# A nanobody against a Coriobacteriia AAA+ ATPase

The target is an AAA+ ATPase domain-containing protein from Coriobacteriia, possibly one domain of a longer chain.

Target sequence: MVGYEPCGCPGAERERQEADREEAERGAREDAERRRRAYERAGIKPRFAGAESPMAAGVMEGVRRGRGAYIFGPVGTGKSHLASAVARMAVDEGMRVRVTDMPGIIARLKGTFGTQASEEDVLAGLSRCGLLVIDDLGKEPPTDWTLTQVFRVINDRYETMRPVVVTSQYDLKALGGRLSRNGDVDTALAIVSRLSEMCAKHEMRGADRRLHVQG

The site is an arginine-rich surface of helices and loops, and the binder is a 123-residue nanobody.

Starting sequence: EVQLVESGGGLVQPGGSLRLSCAASGFRFDFFFMSWVRQAPGKGLEWVATIDDEFKSIDYVDSVQGRFTISRDNAKKSLYLQMNSLRAEDTAVYYCARGGLWGFVEGLRRLKRGQGTLVTVSS

Here is the predicted structure of the unmutated complex.
Amino acid sequence: MVGYEPCGCPGAERERQEADREEAERGAREDAERRRRAYERAGIKPRFAGAESPMAAGVMEGVRRGRGAYIFGPVGTGKSHLASAVARMAVDEGMRVRVTDMPGIIARLKGTFGTQASEEDVLAGLSRCGLLVIDDLGKEPPTDWTLTQVFRVINDRYETMRPVVVTSQYDLKALGGRLSRNGDVDTALAIVSRLSEMCAKHEMRGADRRLHVQG
Amino acid sequence: EVQLVESGGGLVQPGGSLRLSCAASGFRFDFFFMSWVRQAPGKGLEWVATIDDEFKSIDYVDSVQGRFTISRDNAKKSLYLQMNSLRAEDTAVYYCARGGLWGFVEGLRRLKRGQGTLVTVSS
């Protein structure tokens, strides 16, 4: 703000100051609305719109460089909270983010059936966004069709060095068993191999709801 | 390090056109949505346009809607602004910025942006 140059009228100075404040308040509301829409578009649920974690900054540093995170541990240890905090930071920095889970991927793909919407557009959104978050992977064994679609996304991100953040109840070895339960062992192992190479591993422990990072 | 270098500014008459370019380096360009912001003489920063072509989302400030077109080329790590039907009030330094949808309140000075390119619209 460059100095003051009053016309000699105290009222003119107050009017300028009030106009400046009103402009700033309008800007703040517009920014808040844009942020809210950005979170919603990314898939960050309202419960997590304020998510913070001391570990999120470290994960986000890797994400900026193309390295993901595999966050695993028992239910209720804060895995989704950490993943959402990272997603929120990425959105705040202007990164193209998609937060989803296996049922969400399936629902979006099946939603294109019988419409003009394209499966390729859905898959491209998952494969080419800056950060993809897949919550609770391995919770239910996938069909072979679903596993193939997930592999296409993971492999494309692997080849283009685009990060993925995954939460799961299972470590990577156990995840392979969960994903292959319906018979497609080769695809399941390929997914686990990609995730193992792409991601820093973060084990979450039951007593620490705020997180415990295992390098 | 993040670098954004703008070019294409100059002097143009009202009603004329200019095309601004921005070369990006030092970060994964295709991870981010990108924006143009501008600063008129003696004024603060004003958001102009944002593009996120992955989500097919393009937004403009009302005053440039229909006259300006933002585009990007992720392979060339480049951002563009085609400015048509230019008016005197479009005179400003134009900046290429990473993100920037809500930089108005979050401290626009922290916005990752370039040094800018001057556009002067004058008879």

Numbering runs sequentially along each chain, without an antibody scheme. At the start, CDR1 lies across target residues E93 to R96 and T160 to P163, CDR2 brings acidic side chains to target R96, and CDR3 meets the target helix spanning G27 to A38.

All structures and effects on binding here are computed, and none comes from an experiment. Each mutant is compared with the baseline, the best design so far, and its edits carry forward only if it ranks higher.

## The aromatic pair in CDR1 and the edge of CDR3

The first mutant is F31→K. Binder F31 nestles among target G66, M95, G130, R162 and P163, and shares a backbone hydrogen bond with R96. The edit brings a large predicted loss. The nanobody can no longer be placed reliably, so there are no new contacts to read. Lysine probably gives up the ring's packing without finding a good partner for its charge.

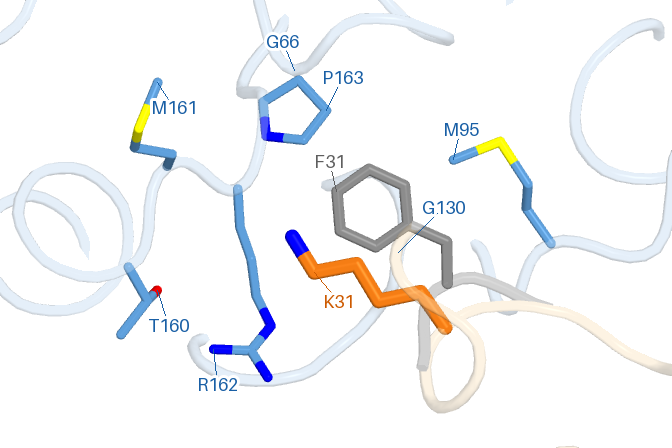
F31→K beside target M95, R162 and P163, with the old side chain gray, the new one orange and the target's residues blue. Throughout, dashed lines are the polar contacts of just the one model drawn; only those that persist from model to model count as bonds in the text.

In CDR3, E106→M replaces a glutamate that only grazes target D31. Predicted binding is essentially unchanged. Methionine grazes the same aspartate, and binder F104 loses its backbone hydrogen bond to it. Position 106 seems too peripheral for its charge to matter.

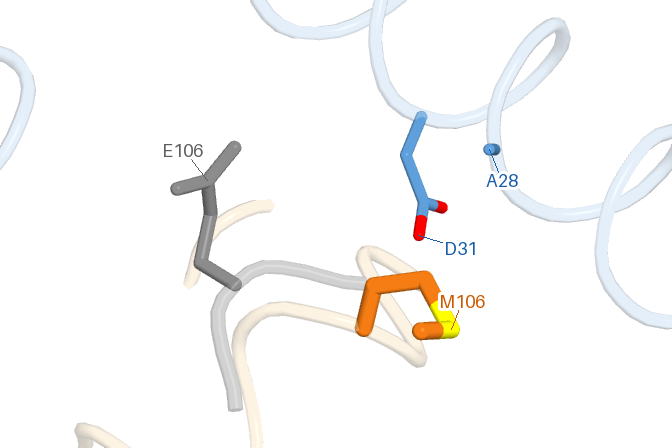
E106→M near target A28 and D31, with the old binder superposed on the new pose.

F32→V shrinks a CDR1 side chain that rests on target E93, G94 and M95. This mutant scores far below the baseline and has no dependable binding pose. A short, branched valine probably cannot cover the surface that the ring spans.

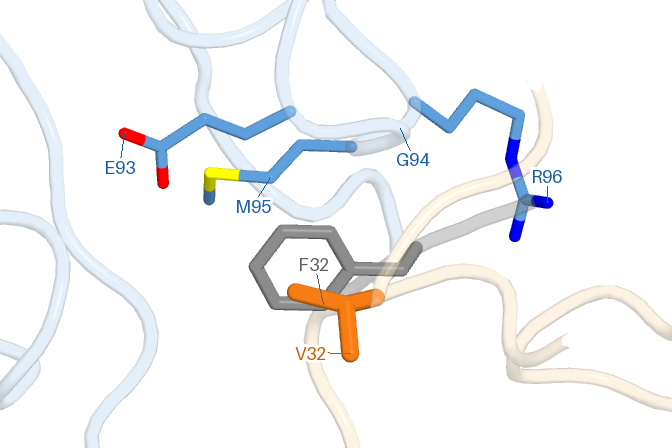
F32→V with target E93, G94, M95 and R96.

## The target's T160 to P163 segment and D31 helix

One mutant combines R28→K with F104→M. Binder R28 hydrogen-bonds to the backbone of target T160 and M161, while binder F104 lies on target G27 and bonds to D31 through its backbone. The pair ranks level with the baseline. K28 lets go of that segment and merely brushes target R64 and R65, and M104 keeps the backbone bond while leaning on D31. Neither original side chain looks essential, though the two effects could offset each other.

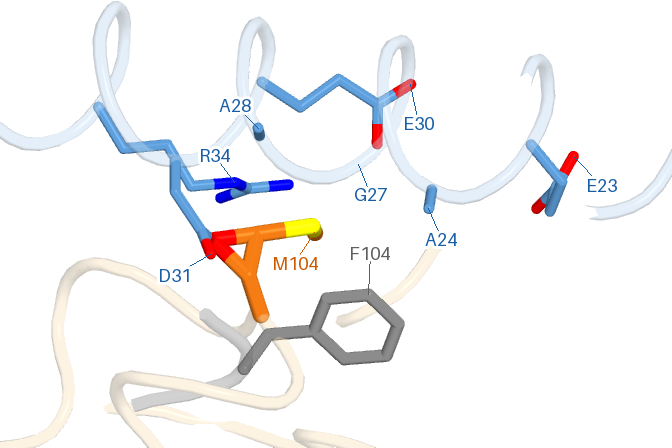
F104→M beside target G27, D31 and their neighbours.

The next pairs F31→R with F104→S, replacing the ring beside target M95 and P163 and the ring on target G27. Predicted affinity rises, and this becomes the baseline. Binder R31 lies against target R162 despite their like charges, and takes over the hydrogen bonds to the T160 and M161 backbone from binder R28, which shifts onto target R65. S104 keeps the old contacts and adds a side-chain hydrogen bond to target D31. Elsewhere, binder L101 gains contact with target R35, and binder D30 loses its backbone bond to target R96.

Arginine's longer reach and forked head may let it find backbone partners that lysine cannot, and serine suits a neighbouring carboxylate. Because the edits arrive together, neither can take the credit alone.

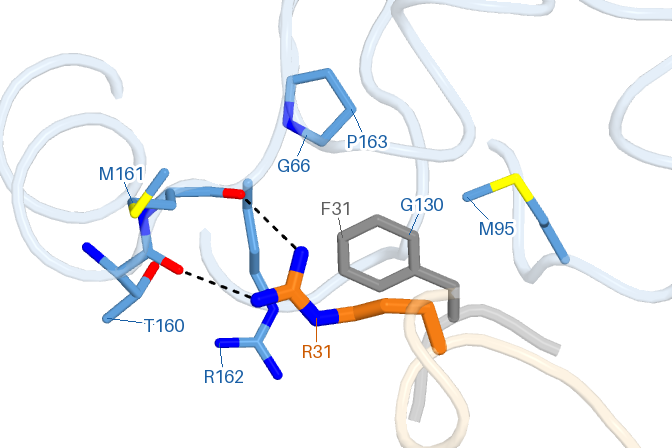
F31→R with target M95 and residues T160 to P163.

G103→R adds a side chain where the binder has only a backbone hydrogen bond to target D31. The result is a large predicted gain, and the edit is carried forward. R103 keeps that bond and lies along target R34, to which the backbone of binder L101 now also bonds. The added packing presumably outweighs the repulsion between the arginines.

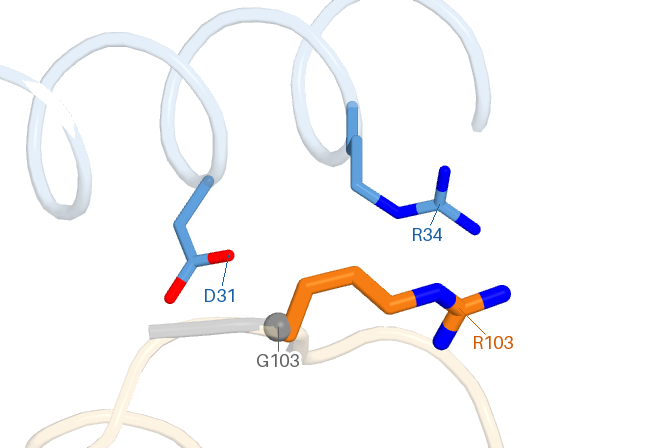
G103→R next to target D31 and R34.

## Around target G94 and M95

F32→W enlarges the binder ring that now touches target E93 and M95. The ranking hardly moves, so phenylalanine stays. Tryptophan holds those contacts and extends to target R64. Taken with the valine mutant, this suggests that the position needs a broad side chain and that phenylalanine is broad enough.

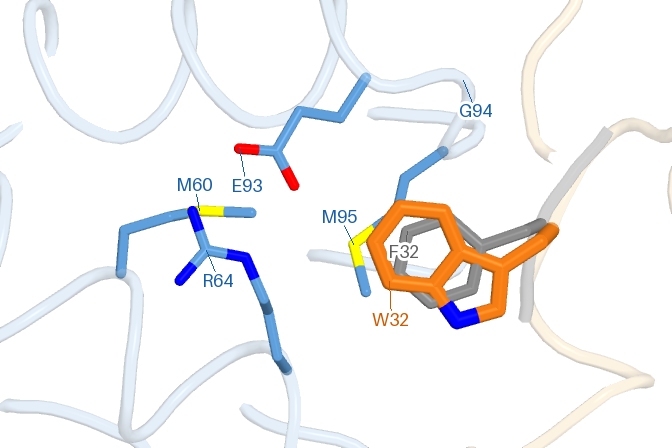
F32→W among target R64, E93 and M95.

F33→Q comes together with S104→H. Binder F33 touches target G94 and R96 and pairs backbone to backbone with G94, while S104 sits on target G27 and bonds to D31. There is no clear predicted gain or loss. Q33 retains the G94 contacts, which evidently need no ring. H104 gives up the side-chain bond to D31, keeps the backbone one and reaches target A24. Both positions may work largely through their main chain.

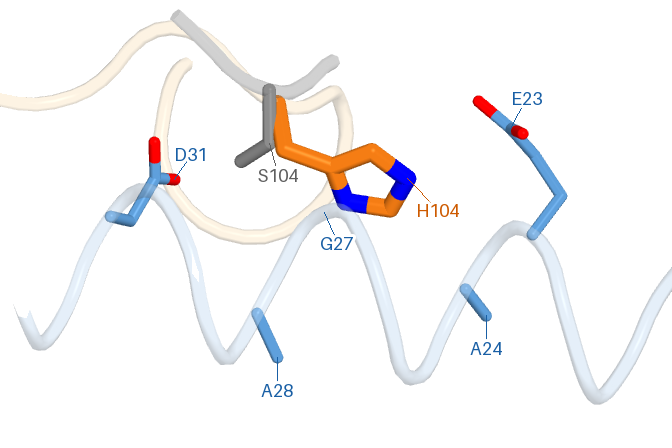
S104→H alongside target A24, G27 and D31.

## The flanks of CDR3 and CDR1

L101→Y alters a binder leucine that lies against target R34 and R35, with a backbone hydrogen bond to R34. The edit is predicted to impair binding. Tyrosine touches target A38 and V91 instead, and the arginine contacts are gone. The larger ring probably cannot fit where leucine does, and its new site seems a poor exchange.

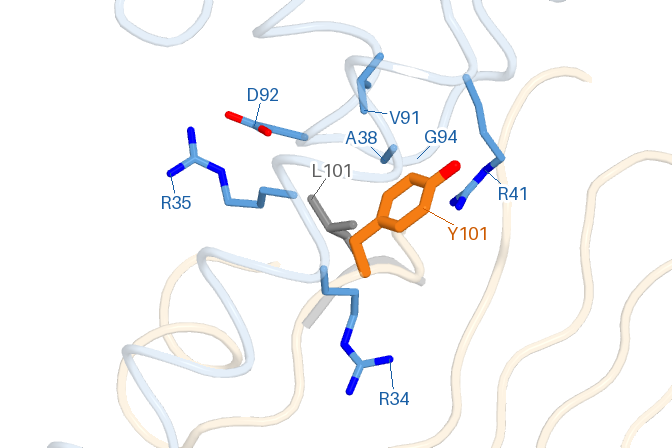
L101→Y with target R34, R35, A38 and V91.

In CDR1, R28→T shortens a side chain now resting on target R65. Predicted affinity holds steady, and arginine is retained. Threonine still touches R65 and hydrogen-bonds to the backbone of target R64 through both its main chain and its hydroxyl. Bonds at this edge may do little more than replace those to water.

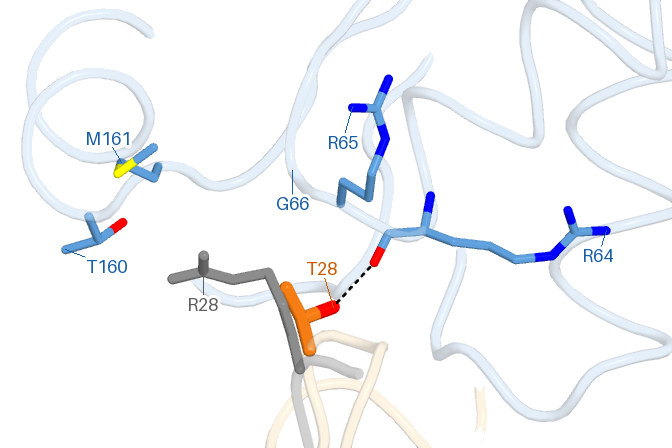
R28→T near target R64, R65, T160 and M161.

G107→Y puts a large ring on a binder glycine that scarcely reaches target D31. The mutant ranks lower than the baseline. Y107 hydrogen-bonds to the backbone of target D92, and binder W102 gains contact with target R34 and A38, but binder L101 loses its hold on R34 and R35. As with L101→Y, the likely cost is disturbing how CDR3 sits on those arginines.

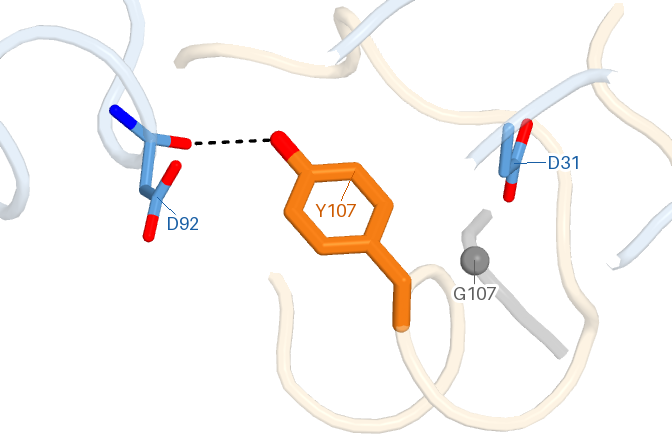
G107→Y with target D31 and D92.

## Between target M95 and P163

R31→L replaces the binder arginine that bonds to the backbone of target T160 and M161 and lies against R162. It is predicted to improve binding and joins the baseline. Leucine settles against target M95, R162 and P163, while binder R28 recovers its bonds to T160 and M161 and adds a backbone bond with target R64. The gain plausibly comes from a better division of labour: leucine covers the nonpolar patch without placing a charge beside R162, and R28 satisfies the nearby backbone.

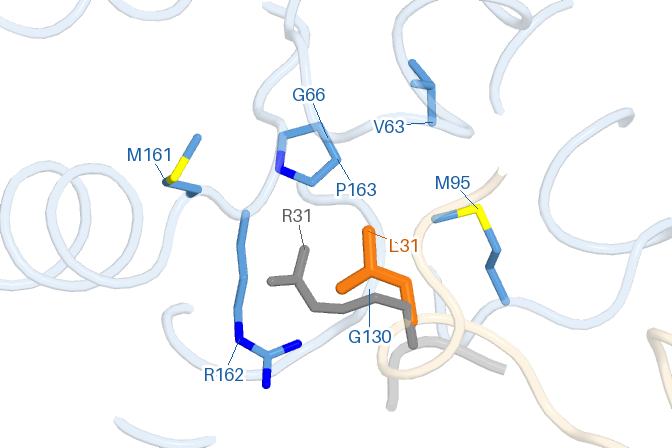
R31→L among target M95, R162 and P163.

## The tip of CDR3

R103→H changes the binder residue lying along target R34 and bonded through its backbone to D31. The mutant scores about even with the baseline, which keeps arginine. Histidine preserves both contacts and adds a hydrogen bond to R34. The advantage over glycine therefore seems to lie in having a side chain against R34, with no need for a full positive charge.

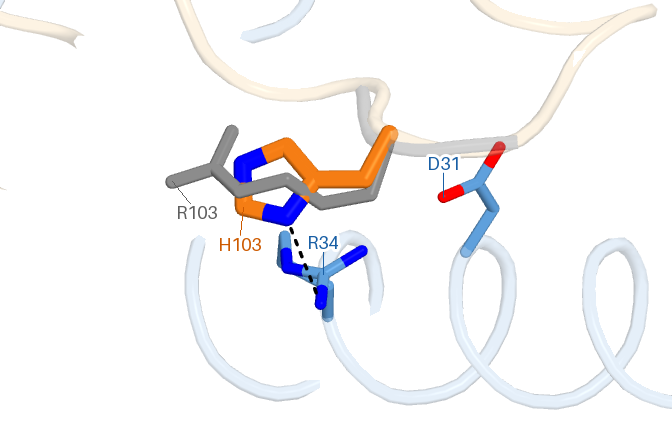
R103→H beside target D31 and R34.

W102→F is paired with R110→K. Binder W102 contacts target D31, R35 and D92 and hydrogen-bonds to the D92 backbone, whereas binder R110 has no lasting contact with the target. Predicted affinity stays much the same. F102 covers the same residues without the hydrogen bond, and K110 remains unengaged. Aromatic packing appears to matter more here than the indole's bond.

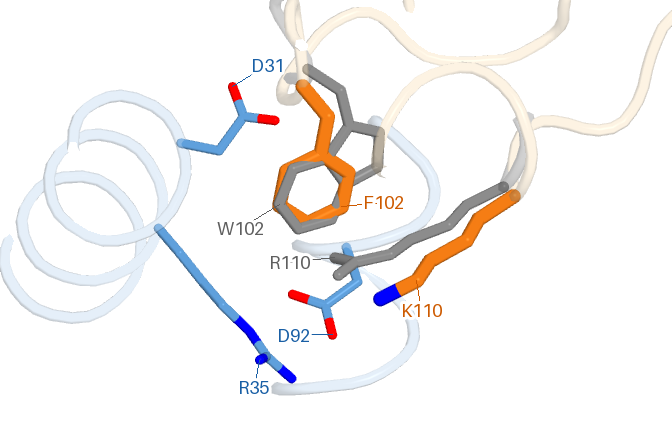
W102→F and R110→K, shown with target D31, R35 and D92.

S104→N lengthens the binder side chain that sits on target G27 and bonds to D31. It ranks alongside the baseline, so serine remains. Asparagine keeps serine's contacts, presses against D31 and adds a hydrogen bond to the G27 backbone. The contacts alone do not explain why this earns nothing.

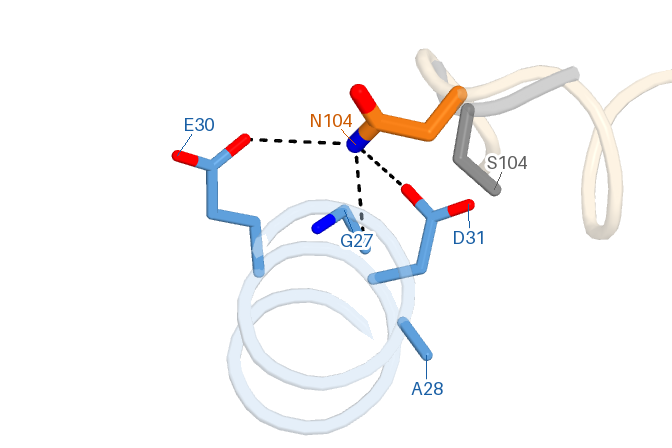
S104→N next to target G27, A28, E30 and D31.

## The whole interface

The best design is the one produced by R31→L. Relative to the start it carries F31→L, G103→R and F104→S, and it ranks far higher, with a confidently predicted interface.

Final sequence: EVQLVESGGGLVQPGGSLRLSCAASGFRFDLFFMSWVRQAPGKGLEWVATIDDEFKSIDYVDSVQGRFTISRDNAKKSLYLQMNSLRAEDTAVYYCARGGLWRSVEGLRRLKRGQGTLVTVSS

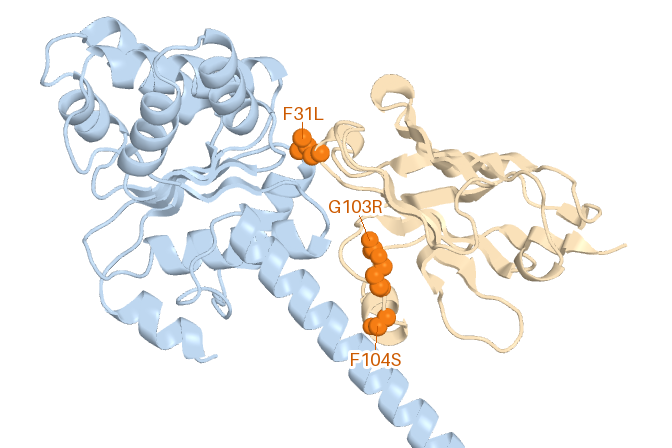
The whole final complex, with the target pale blue, the binder pale orange and the side chains that differ from the start as orange spheres.

The predictions favor a binder that holds two patches. In CDR1, they favor a nonpolar side chain such as leucine at position 31, against target M95, R162 and P163, and an aromatic ring at 32, over target E93 and M95. In CDR3, they favor leucine at 101 against target R34 and R35, and a substantial side chain at 103, arginine or histidine, along R34. Either tryptophan or phenylalanine serves at 102, while 104 accepts several side chains, all keeping the backbone bond to target D31. Binder D52 and D53 form salt bridges with target R96, though no edit tests them.

The changes to avoid are lysine at 31, a small residue such as valine at 32, and tyrosine at 101 or 107, which costs position 101 its contacts with the target's arginines. Extra hydrogen bonds at the rim bring little predicted benefit by themselves.